Interviewer: One lysine stands out at this site because both antibody chains reach for it. What are we looking at?

Designer: The target is the protein adenylyltransferase SoFic, or perhaps one domain of it, and the binder is an antibody Fv. No laboratory measurements stand behind this discussion: the structures and the effects on binding are all computed.

Interviewer: Here are the starting sequences, with residues counted straight along each chain.
Target: MYLSDYIIRHKSAYYINLRKVTEEGNWSEWILYMLDMVEQTALKGRNQIIEIEKLIEQMSAEIQEKLPKLYSKDLVEALFKLPYTKRSQLGMAGLGSLKTVGSYLKALENEGFLKSEQVGKEKLYVNYKLLQILKNKGGSMGKYP
Starting binder: VH: EVQLVESGGGLVQPGGSLRLSCAASEFTLSKFYMSWVRQAPGKGLEWVSVIDQDGSTNYADSVKGRFTISRDNSKNTLYLQMNSLRAEDTGVYYCARILFLTFRYWGQGTLVTVSS VL: DIQMTQSPSSLSASVGDRVTITCQASQDINSAVNWYQQKPGKAPKLLIFDANSLLTGVPSRFSASGSGTDFTFTISSLQPEDIATYYCHQENRYPFTFGQGTRLEIK

Here is the predicted structure of the unmutated complex.
């Protein structure tokens, strides 16, 4: 399954999650800006898709190396569904208890794979490398710099 | 534990050629972006070149056309072929494993001296 | 190409002092800045990634901030082991450029 197919198929989840934030409480202007940025960039450029695939391969290899006990394909897939993740999303995806997935997210942050931000009572873990690619920052390799 | 060991540095005359090697251990080199960064004596860091998982490359303008980054996956080794060397190419050359653009692991460096 | 202008080029301070280093990008690079420490004769070591995030094991006296073009690195209370040269580095686009470096010494 290509990441482009994954991003396209989860566009509805993007809008549903954005609606929930605006209806159930104000997360932060940064989160809403970030979600809008993801939508705009996910509809573009096959180069972004190629870069995301390369990032997944490299991050998967490094997570297996540094944190072998928490590594799973399902965990990595969850980290790349959206540029942010919280404990409840991993818990509902069946990756473990809230305590267990919380420890996974903290370990990933400690190794520099994620950064976290507190938004109200929720702690969000940001896949900042994915976000950098989606913002089209121009770090691309090869023929299309 | 991840290790990167550079070799192949030495004294060479202007216009000469040299090939640097970076042996990787405890990881598969072709799964990562790999880079060369250099540092002239008493000067700052300068990015030189990068190679990705597919073998695509990029170079600093100061070395384009003269330097070639490559790898040998069977030896788990990164190379930098340096041709038409100039005095300003003198410095310590580091190889680095990067997590998408961020230089996470570095070798200890190998000294290249370009002098008559 | 994105130029990273780092200042000061050298700095002398006493143990316990607050130290501030700045880095200015020639173009908007969002948060794509890392900070490295290099001790004499050693390879550089990553301290801070994505403008403001400390890598695990980096002492909390190190911090950084900024977005866009203006970035700041701070040591809140200088320790003797912090003698090094510090570099900012942009990862927004190729060629990846470093600041000129700031050589930090203890009085």
């Amino acid at each position: 399954m290509y990441l482009s197919d994954y991003i396209i198929r989860h566009k509805s989840a993007y809008y549903i999650n954005l609606r929930k934030v605006t209806e159930e409480g104000n997360w932060s202007e940064w989160i809403l800006y970030m979600l809008d940025m993801v939508e705009q960039t996910a509809l573009k450029g096959r180069n972004q898709i190629i870069e995301i695939e390369k990032l997944i391969e490299q991050m998967s290899a490094e997570i297996q190396e540094k944190l072998p006990k928490l590594y799973s394909k399902d965990l990595v897939e969850a980290l790349f569904k959206l540029p942010y993740t919280k404990r409840s999303q991993l818990g509902m995806a069946g990756l473990g208890s809230l305590k267990t997935v919380g420890s996974y997210l903290k370990a990933l942050e400690n190794e520099g794979f994620l950064k976290s931000e507190q938004v109200g009572k929720e702690k969000l873990y940001v896949n900042y490398k994915l976000l950098q690619i989606l913002k089209n920052k121009g770090g691309s390799m090869g023929k299309y710099p | 534990e991840v290790q990167l060991v550079e070799s192949g540095g030495g004294l060479v005359q202007p216009g000469g050629s040299l090939r640097l090697s970076c042996a990787a251990s405890e990881f598969t080199l072709s799964k990562f972006y790999m880079s060369w960064v250099r540092q002239a004596p008493g000067k700052g860091l300068e990015w030189v070149s990068v190679i990705d998982q597919d073998g695509s490359t990029n170079y600093a303008d100061s070395v384009k056309g003269r330097f070639t980054i490559s790898r040998d996956n069977s030896k788990n080794t990164l190379y930098l072929q340096m041709n038409s060397l100039r005095a300003e190419d003198t410095g310590v050359y580091y190889c680095a494993r990067i997590l998408f653009l961020t230089f996470r692991y570095w070798g200890q460096g190998t000294l290249v001296t370009v002098s008559s | 190409d994105i130029q990273m202008t780092q200042s000061p080029s050298s700095l002398s301070a006493s143990v316990g002092d607050r130290v501030t280093i700045t880095c200015q990008a020639s173009q908007d690079i969002n948060s794509a800045v890392n900070w490295y420490q290099q001790k004499p004769g050693k390879a550089p070591k990553l301290l801070i990634f994505d403008a403001n995030s400390l890598l695990t094991g980096v002492p909390s006296r190190f911090s950084a901030s900024g977005s866009g073009t203006d970035f700041t690195f701070t040591i809140s209370s200088l320790q003797p082991e912090d003698i090094a040269t510090y570099y900012c580095h942009q990862e927004n686009r190729y060629p990846f450029t470093f600041g000129q470096g700031t050589r930090l010494e203890i009085k």

Designer: The lysine is target Lys129. In the starting model, light Glu91 forms a salt bridge with it, heavy Thr102 hydrogen-bonds to it, and heavy Phe100 lies against it, Leu55 and Ile133. Around that centre, heavy Asp52 and Asp54 pair with Lys54, heavy Arg97 with Glu62 and Glu65, and light Asp50 with Lys115. This design is the first reference.

Interviewer: Take heavy Asp54Gly in CDR-H2 with light Ser53Phe in CDR-L2. Is that variant an upgrade over the reference?

Designer: No, it's a predicted sideways move, so the reference stays. Gly54 loses the salt bridge with target Lys54. Ser53 only grazes Lys115, whereas Phe53 covers Glu109, Lys115 and Ser116. That new contact may offset the lost charge pair.

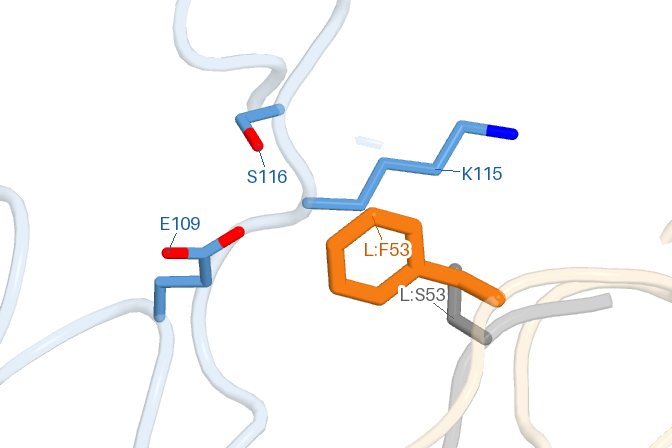
Light Ser53Phe near target Glu109, Lys115 and Ser116, with the old side chain gray, the new one orange and the target blue. Only one of the repeated predictions is pictured each time, with dashes for its possible hydrogen bonds; only those that persist from model to model count as bonds in the text.

Interviewer: Next, light Asn52Pro in CDR-L2 and light Tyr94Lys in CDR-L3. Is binding lost?

Designer: Yes, binding is predicted to decline, and neither edit is kept. Asn52 hydrogen-bonds to Lys115; Pro52 merely brushes it. Tyr94 rests on Met141, while Lys94 lies along Ser140, Lys143 and Tyr144 in a shifted pose. Placing a positive charge beside Lys143 is probably unhelpful.

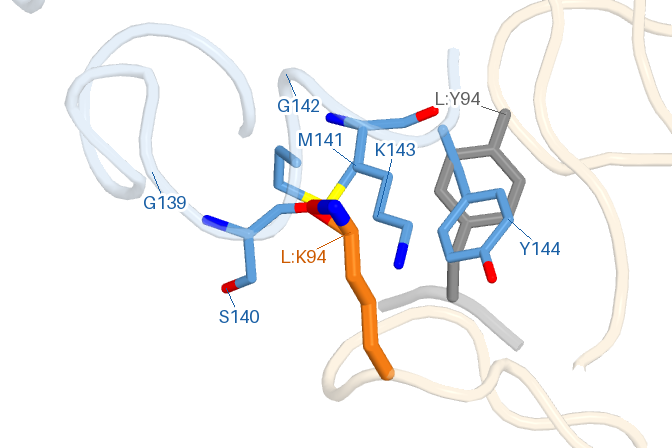
Light Tyr94Lys near target Ser140, Met141, Lys143 and Tyr144, with the old binder laid onto the new pose.

Interviewer: Would heavy Leu99Phe in CDR-H3, plus light Tyr94Leu, leave the binder binding any differently from the reference?

Designer: Yes, more strongly, by prediction, and both edits carry forward. Leu99 touches Gln58 and Phe113; at Phe99 the steady contact is a backbone hydrogen bond to Lys129. Leu94 keeps Met141, adds Gly142, and its backbone pairs with that of Ser140. A greasy side chain plausibly suits Met141, but the two edits' shares can't be separated.

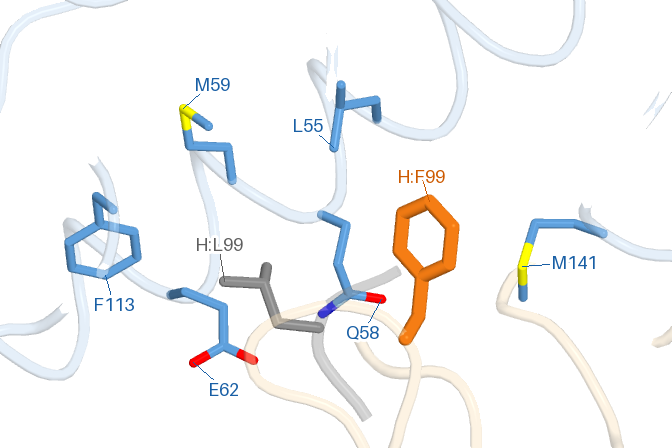
Heavy Leu99Phe near target Gln58, Met59, Glu62 and Phe113.

Interviewer: On that new reference, try heavy Phe100Gln, light Ala32Pro in CDR-L1, and light Leu94Tyr, which restores the starting residue. An upgrade?

Designer: No, it's a large predicted downgrade, and the reference stands. Phe100 touches Leu55, Met59, Phe113 and Lys129. Gln100 keeps only Leu55 and Lys129, though its backbone hydrogen-bonds to Gln58 and Lys129. Tyr94 gives up Ser140 and Met141, and residue 32 just skims Gln132 either way. A polar side chain probably fits the greasy patch under position 100 less well, but three edits share this result.

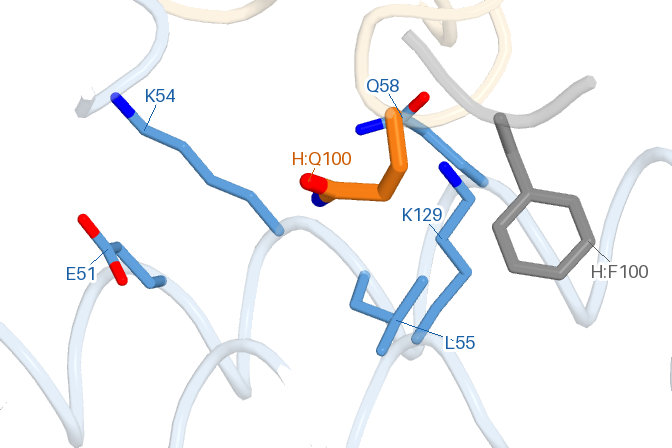
Heavy Phe100Gln near target Leu55, Gln58 and Lys129, with the old binder laid onto the new pose.

Interviewer: Is binding lost with heavy Tyr105Met in CDR-H3 and light Ser53Glu?

Designer: Yes, a decline is predicted, so neither is adopted. Tyr105 hydrogen-bonds to Lys66, which methionine's side chain doesn't do here; it only brushes Glu65. Ser53 hydrogen-bonds to Lys115. Glu53 still lies against that lysine but also comes near Glu109, and repulsion between the two acids may cost something.

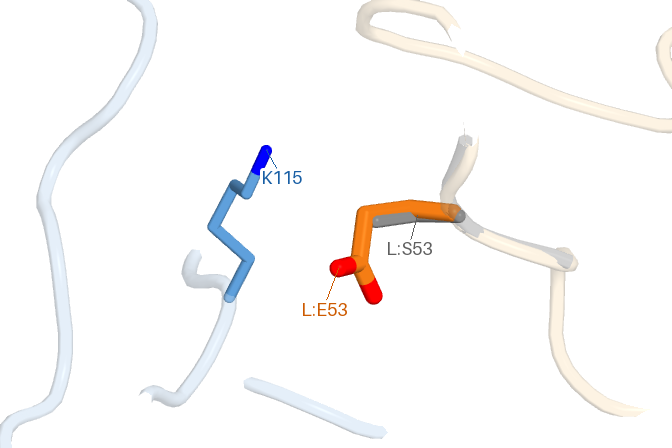
Light Ser53Glu beside target Lys115.

Interviewer: Would light Thr56Leu in CDR-L2 and light Glu91Gln in CDR-L3 make binding any different?

Designer: Yes, much weaker, according to the model, and the reference holds. The side chain of Thr56 hydrogen-bonds to the backbone of Asn110; Leu56 simply leans on that residue. Glu91 has its salt bridge with Lys129, while Gln91 hydrogen-bonds to Lys129 and Gln132. Losing the negative charge opposite a lysine is a likely cost, though the pair can't be untangled.

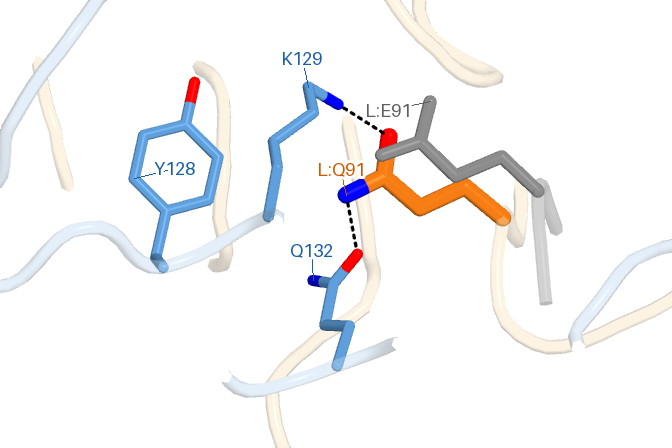
Light Glu91Gln near target Lys129 and Gln132.

Interviewer: Two edits in CDR-H3 now: heavy Phe100Thr and heavy Leu101Glu. Is this variant an upgrade?

Designer: No, it's a predicted downgrade, and both edits are dropped. Thr100 keeps Leu55 and Lys129 but leaves Met59 and Phe113. Leu101 only skirts Lys129, whereas Glu101 sits against Ser140. The smaller threonine probably leaves greasy surface uncovered.

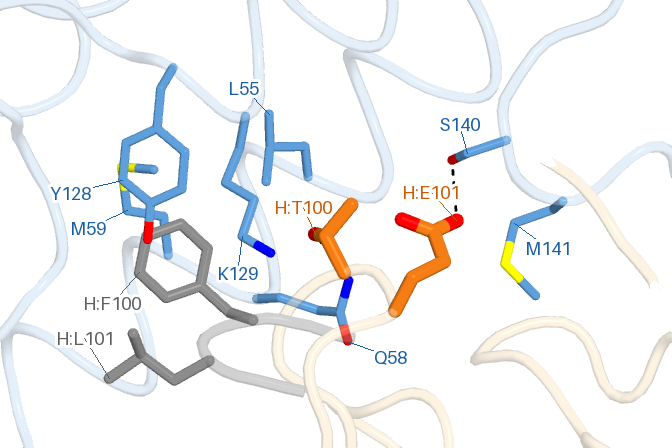
Heavy Phe100Thr and Leu101Glu near target Leu55, Met59, Lys129 and Ser140.

Interviewer: And heavy Phe100Gly with light Glu91Arg and light Phe96Tyr, the last two in CDR-L3? Is binding lost?

Designer: Yes, binding is predicted to fall sharply, and the reference remains. The model can't place this variant reliably, so its new contacts are unknown. What is at stake is Phe100's greasy contacts, Glu91's salt bridge with Lys129, and Phe96's light touch on Ser140 and Met141. Glycine has no side chain to replace the first of these, which may be part of the trouble.

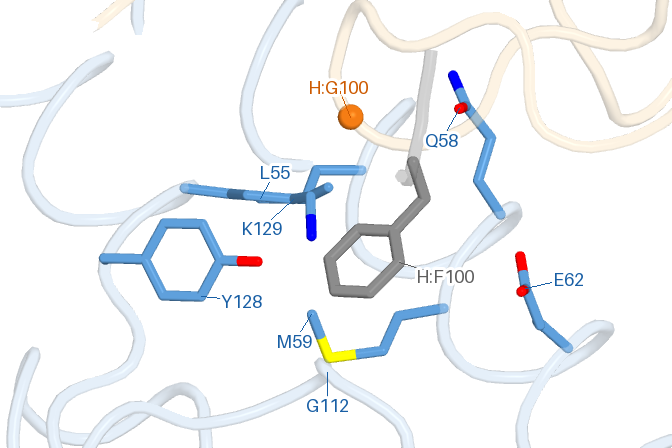
Heavy Phe100Gly near target Leu55, Met59 and Lys129.

Interviewer: Would light Phe49Leu, a framework residue, and light Ser53Arg change binding relative to the reference?

Designer: Yes, more weakly, by prediction, so neither is kept. Phe49 covers Gly112 and Tyr128; Leu49 holds only Tyr128. Ser53's hydrogen bond to Lys115 gives way to Arg53 lying over Glu109 and Lys115, with a hydrogen bond to Glu109's backbone. The smaller, non-aromatic Leu49 may cover its patch less well.

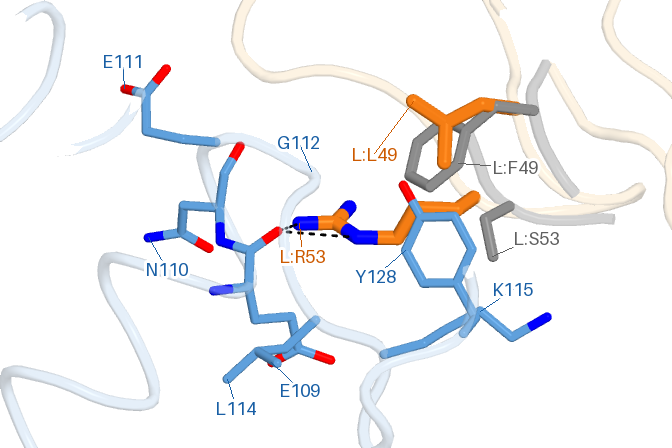
Light Ser53Arg and Phe49Leu near target Glu109, Gly112, Lys115 and Tyr128.

Interviewer: Is heavy Phe100Ile with light Asn30Leu in CDR-L1 an upgrade?

Designer: No, it's a sideways move in the predictions, and the reference is unchanged. Ile100 keeps Met59 and Phe113 but gives up Leu55 and Lys129. Leu30 settles against Lys135 and Asn136, which Asn30 only grazes. That gain may compensate for the loss.

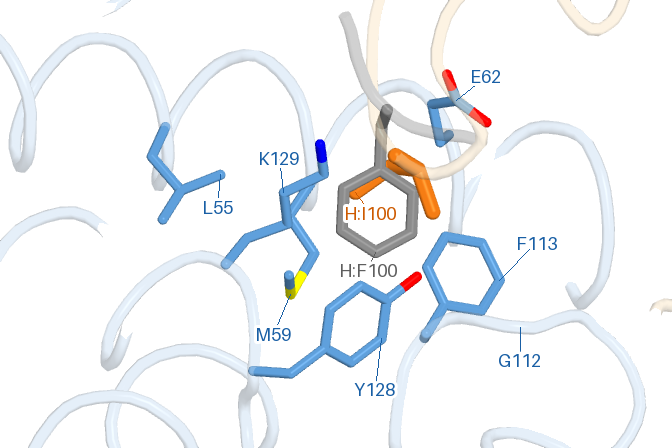
Heavy Phe100Ile near target Leu55, Met59, Phe113 and Lys129.

Interviewer: What about charge in CDR-H3: heavy Phe99Asp and heavy Tyr105Arg? Is binding lost?

Designer: Yes, the predicted binding declines, and neither edit survives. Asp99 gains a salt bridge with Lys66 but crowds Glu62. Arg105 pairs with Glu65 but sits near Lys66, where Tyr105 had a hydrogen bond. Heavy Arg97 also loses its salt bridge with Glu62. In such a mixed patch, each new charge probably brings repulsion along with attraction.

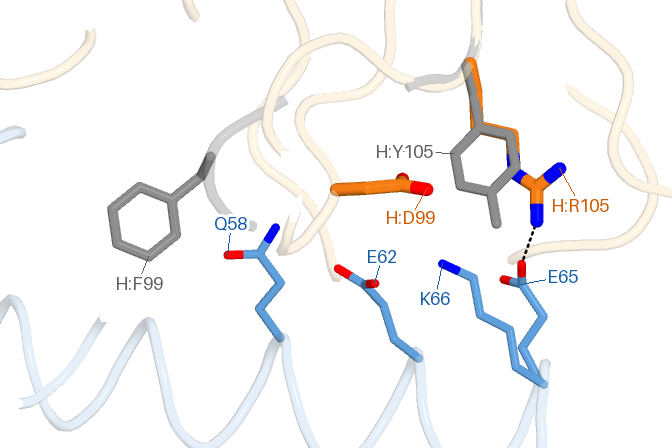
Heavy Phe99Asp and Tyr105Arg near target Glu62, Glu65 and Lys66, with the old binder laid onto the new pose.

Interviewer: Would heavy Ser56Asp in CDR-H2 with heavy Phe99Ile bind any differently?

Designer: Yes, more weakly, the model expects, so the reference stays. Ser56 has no steady contact, and Asp56 forms a salt bridge with Lys54. Meanwhile Ile99 loses the backbone hydrogen bond to Lys129 and only grazes Gln58 and Glu62. The extra charge pair apparently doesn't make up for the rest.

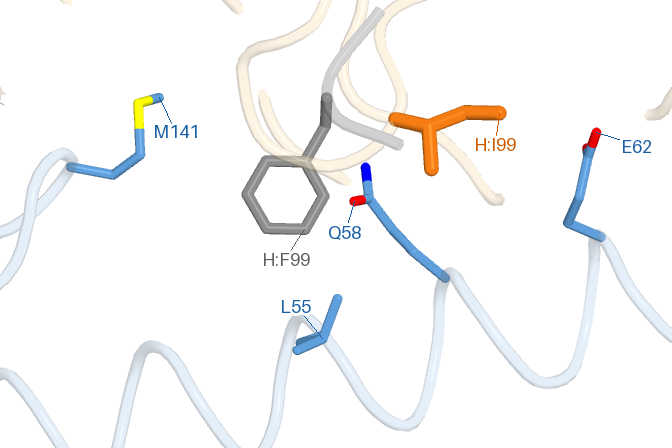
Heavy Phe99Ile near target Gln58 and Glu62.

Interviewer: Two small changes: heavy Ile98Val in CDR-H3 and light Leu94Ile. An upgrade?

Designer: Yes, it's a predicted upgrade, and both edits join the reference. Residue 98 barely meets Gln58 before or after. Ile94 keeps the backbone pairing with Ser140 and the contact with Met141, letting go of Gly142. Heavy Gln53 now rests on Lys54 and Glu57, but the contacts don't really explain the gain.

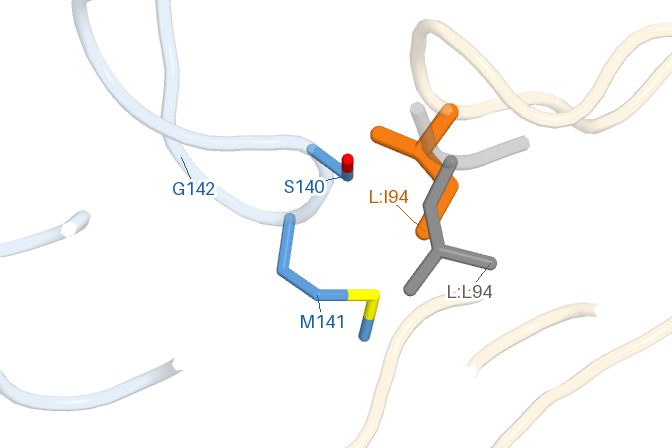
Light Leu94Ile near target Ser140, Met141 and Gly142.

Interviewer: From there, heavy Phe100Tyr and light Ile94Leu, which reverses the last light-chain edit. Is binding lost?

Designer: Yes, a decline is predicted, and neither is carried forward. Tyr100 keeps Leu55 and Lys129, swaps Glu51 and Ile133 for Met59, Phe113 and Tyr128, and loses backbone hydrogen bonds to Gln58 and Lys129. Leu94 makes the same contacts as Ile94. Nothing here shows which edit is responsible.

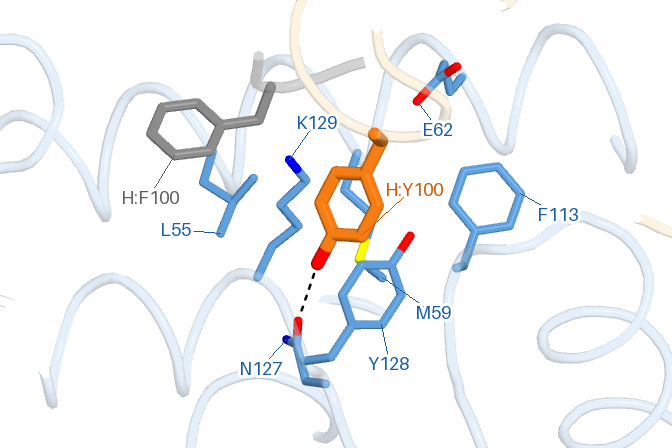
Heavy Phe100Tyr near target Leu55, Met59, Phe113, Tyr128 and Lys129, with the old binder laid onto the new pose.

Interviewer: Heavy Asp54Gly returns, now with light Arg93Ser in CDR-L3. Any different from the reference?

Designer: Yes, far weaker in the predictions, so the reference holds. Gly54 again drops the salt bridge with Lys54. Arg93's side chain hydrogen-bonds to the backbone of Gly139; Ser93 only skims Lys143, and the pose shifts. Since Asp54Gly came out level in its earlier pairing, losing Arg93 is the likelier culprit, though that isn't proven.

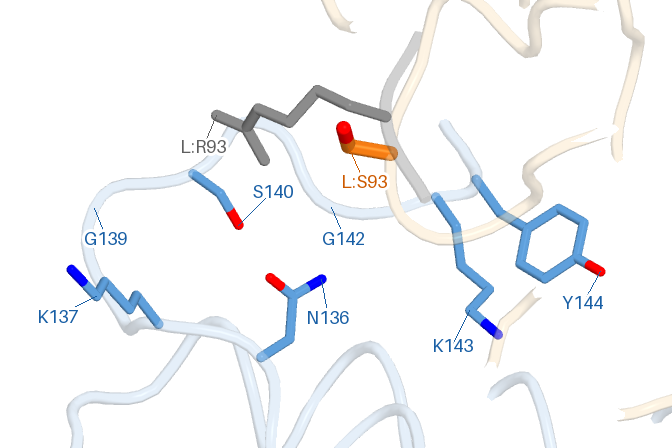
Light Arg93Ser near target Gly139, Ser140 and Lys143.

Interviewer: Now heavy Gln53Tyr in CDR-H2, with heavy Val98Leu and heavy Phe100Tyr. Is this an upgrade?

Designer: Yes, it's a predicted upgrade, and all three edits are carried forward. Gln53 touches Lys54, Glu57 and Gln58 and hydrogen-bonds to Lys54's backbone; Tyr53 lies over Lys54 and Glu57. Leu98 lightly meets Gln58 and Glu62. Tyr100 covers Lys54, Leu55, Lys129 and Ile133. The broad ring at 53 may suit the long lysine side chain, but the credit is shared, and Tyr100 did worse in its earlier pairing.

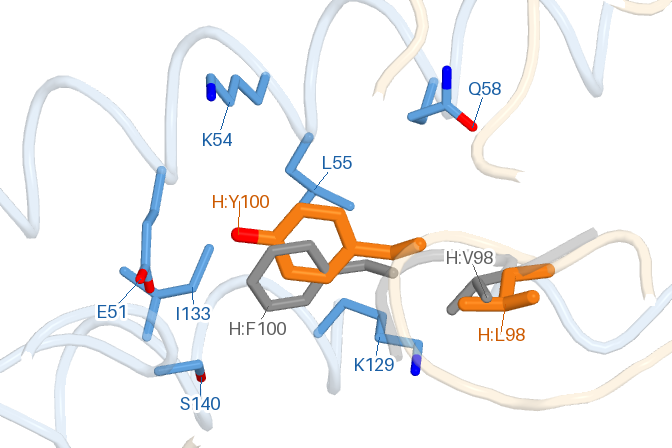
Heavy Phe100Tyr and Val98Leu near target Lys54, Leu55, Gln58, Lys129 and Ile133.

Interviewer: On this reference, heavy Arg97Lys and heavy Tyr100Ile, with light Arg93Asn. Is binding lost?

Designer: Yes, binding is predicted to decline, and the reference stays. Lys97 keeps both salt bridges, with Glu62 and Glu65. Ile100 holds Lys129 and gains Met59 but leaves Lys54, Leu55 and Ile133. Asn93 loses the hydrogen bonds to Asn136 and Gly139's backbone, perhaps because it is shorter than arginine.

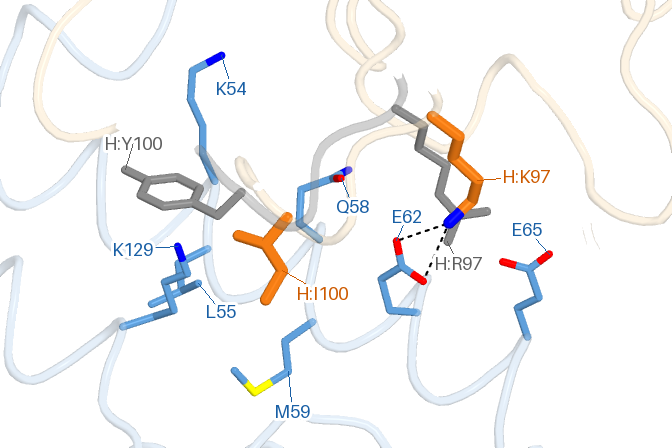
Heavy Tyr100Ile and Arg97Lys near target Leu55, Met59, Glu62, Glu65 and Lys129.

Interviewer: So which design finishes on top?

Designer: The reference just defended. Against the start it carries heavy Gln53Tyr, Ile98Leu, Leu99Phe and Phe100Tyr, and light Tyr94Ile. Its predicted binding is far better than the starting design's.
Final binder: VH: EVQLVESGGGLVQPGGSLRLSCAASEFTLSKFYMSWVRQAPGKGLEWVSVIDYDGSTNYADSVKGRFTISRDNSKNTLYLQMNSLRAEDTGVYYCARLFYLTFRYWGQGTLVTVSS VL: DIQMTQSPSSLSASVGDRVTITCQASQDINSAVNWYQQKPGKAPKLLIFDANSLLTGVPSRFSASGSGTDFTFTISSLQPEDIATYYCHQENRIPFTFGQGTRLEIK

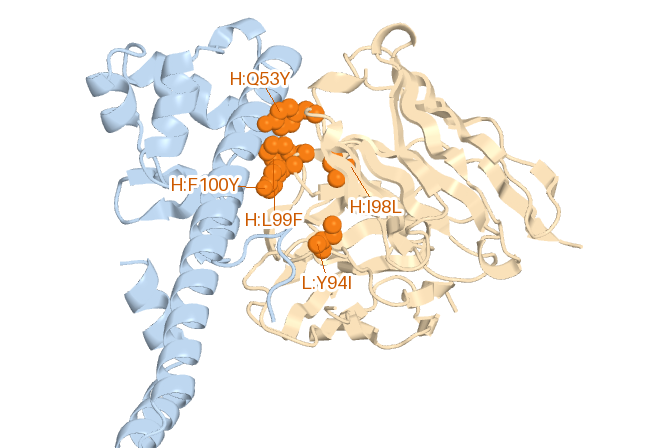
The whole final complex, with the target pale blue, the binder pale orange and the side chains that differ from the start as orange spheres.

Interviewer: What does this target want from a binder?

Designer: The predictions favor a large aromatic at heavy 100, over Leu55 and Lys129. Gln, Thr and Gly all appear in weaker variants, while Ile came out level once and worse once. They favor Phe at heavy 99 over Asp or Ile, and a compact greasy residue, Ile or Leu, at light 94 beside Met141.

Around that core, they favor keeping light Glu91 opposite Lys129, light Arg93 by Gly139, light Thr56 by Asn110 and heavy Tyr105 by Lys66. Light Asp50 and heavy Arg97 supply charge pairs throughout, though Asp50 was never varied. Heavy Asp54 looks less critical, and a tyrosine at heavy 53 looks promising.

What to avoid is small or polar residues at heavy 100, and new charges set near like ones, as around Glu62, Lys66 and Glu109. Nearly all of this rests on edits made together, so each lesson is a lean, not a proof.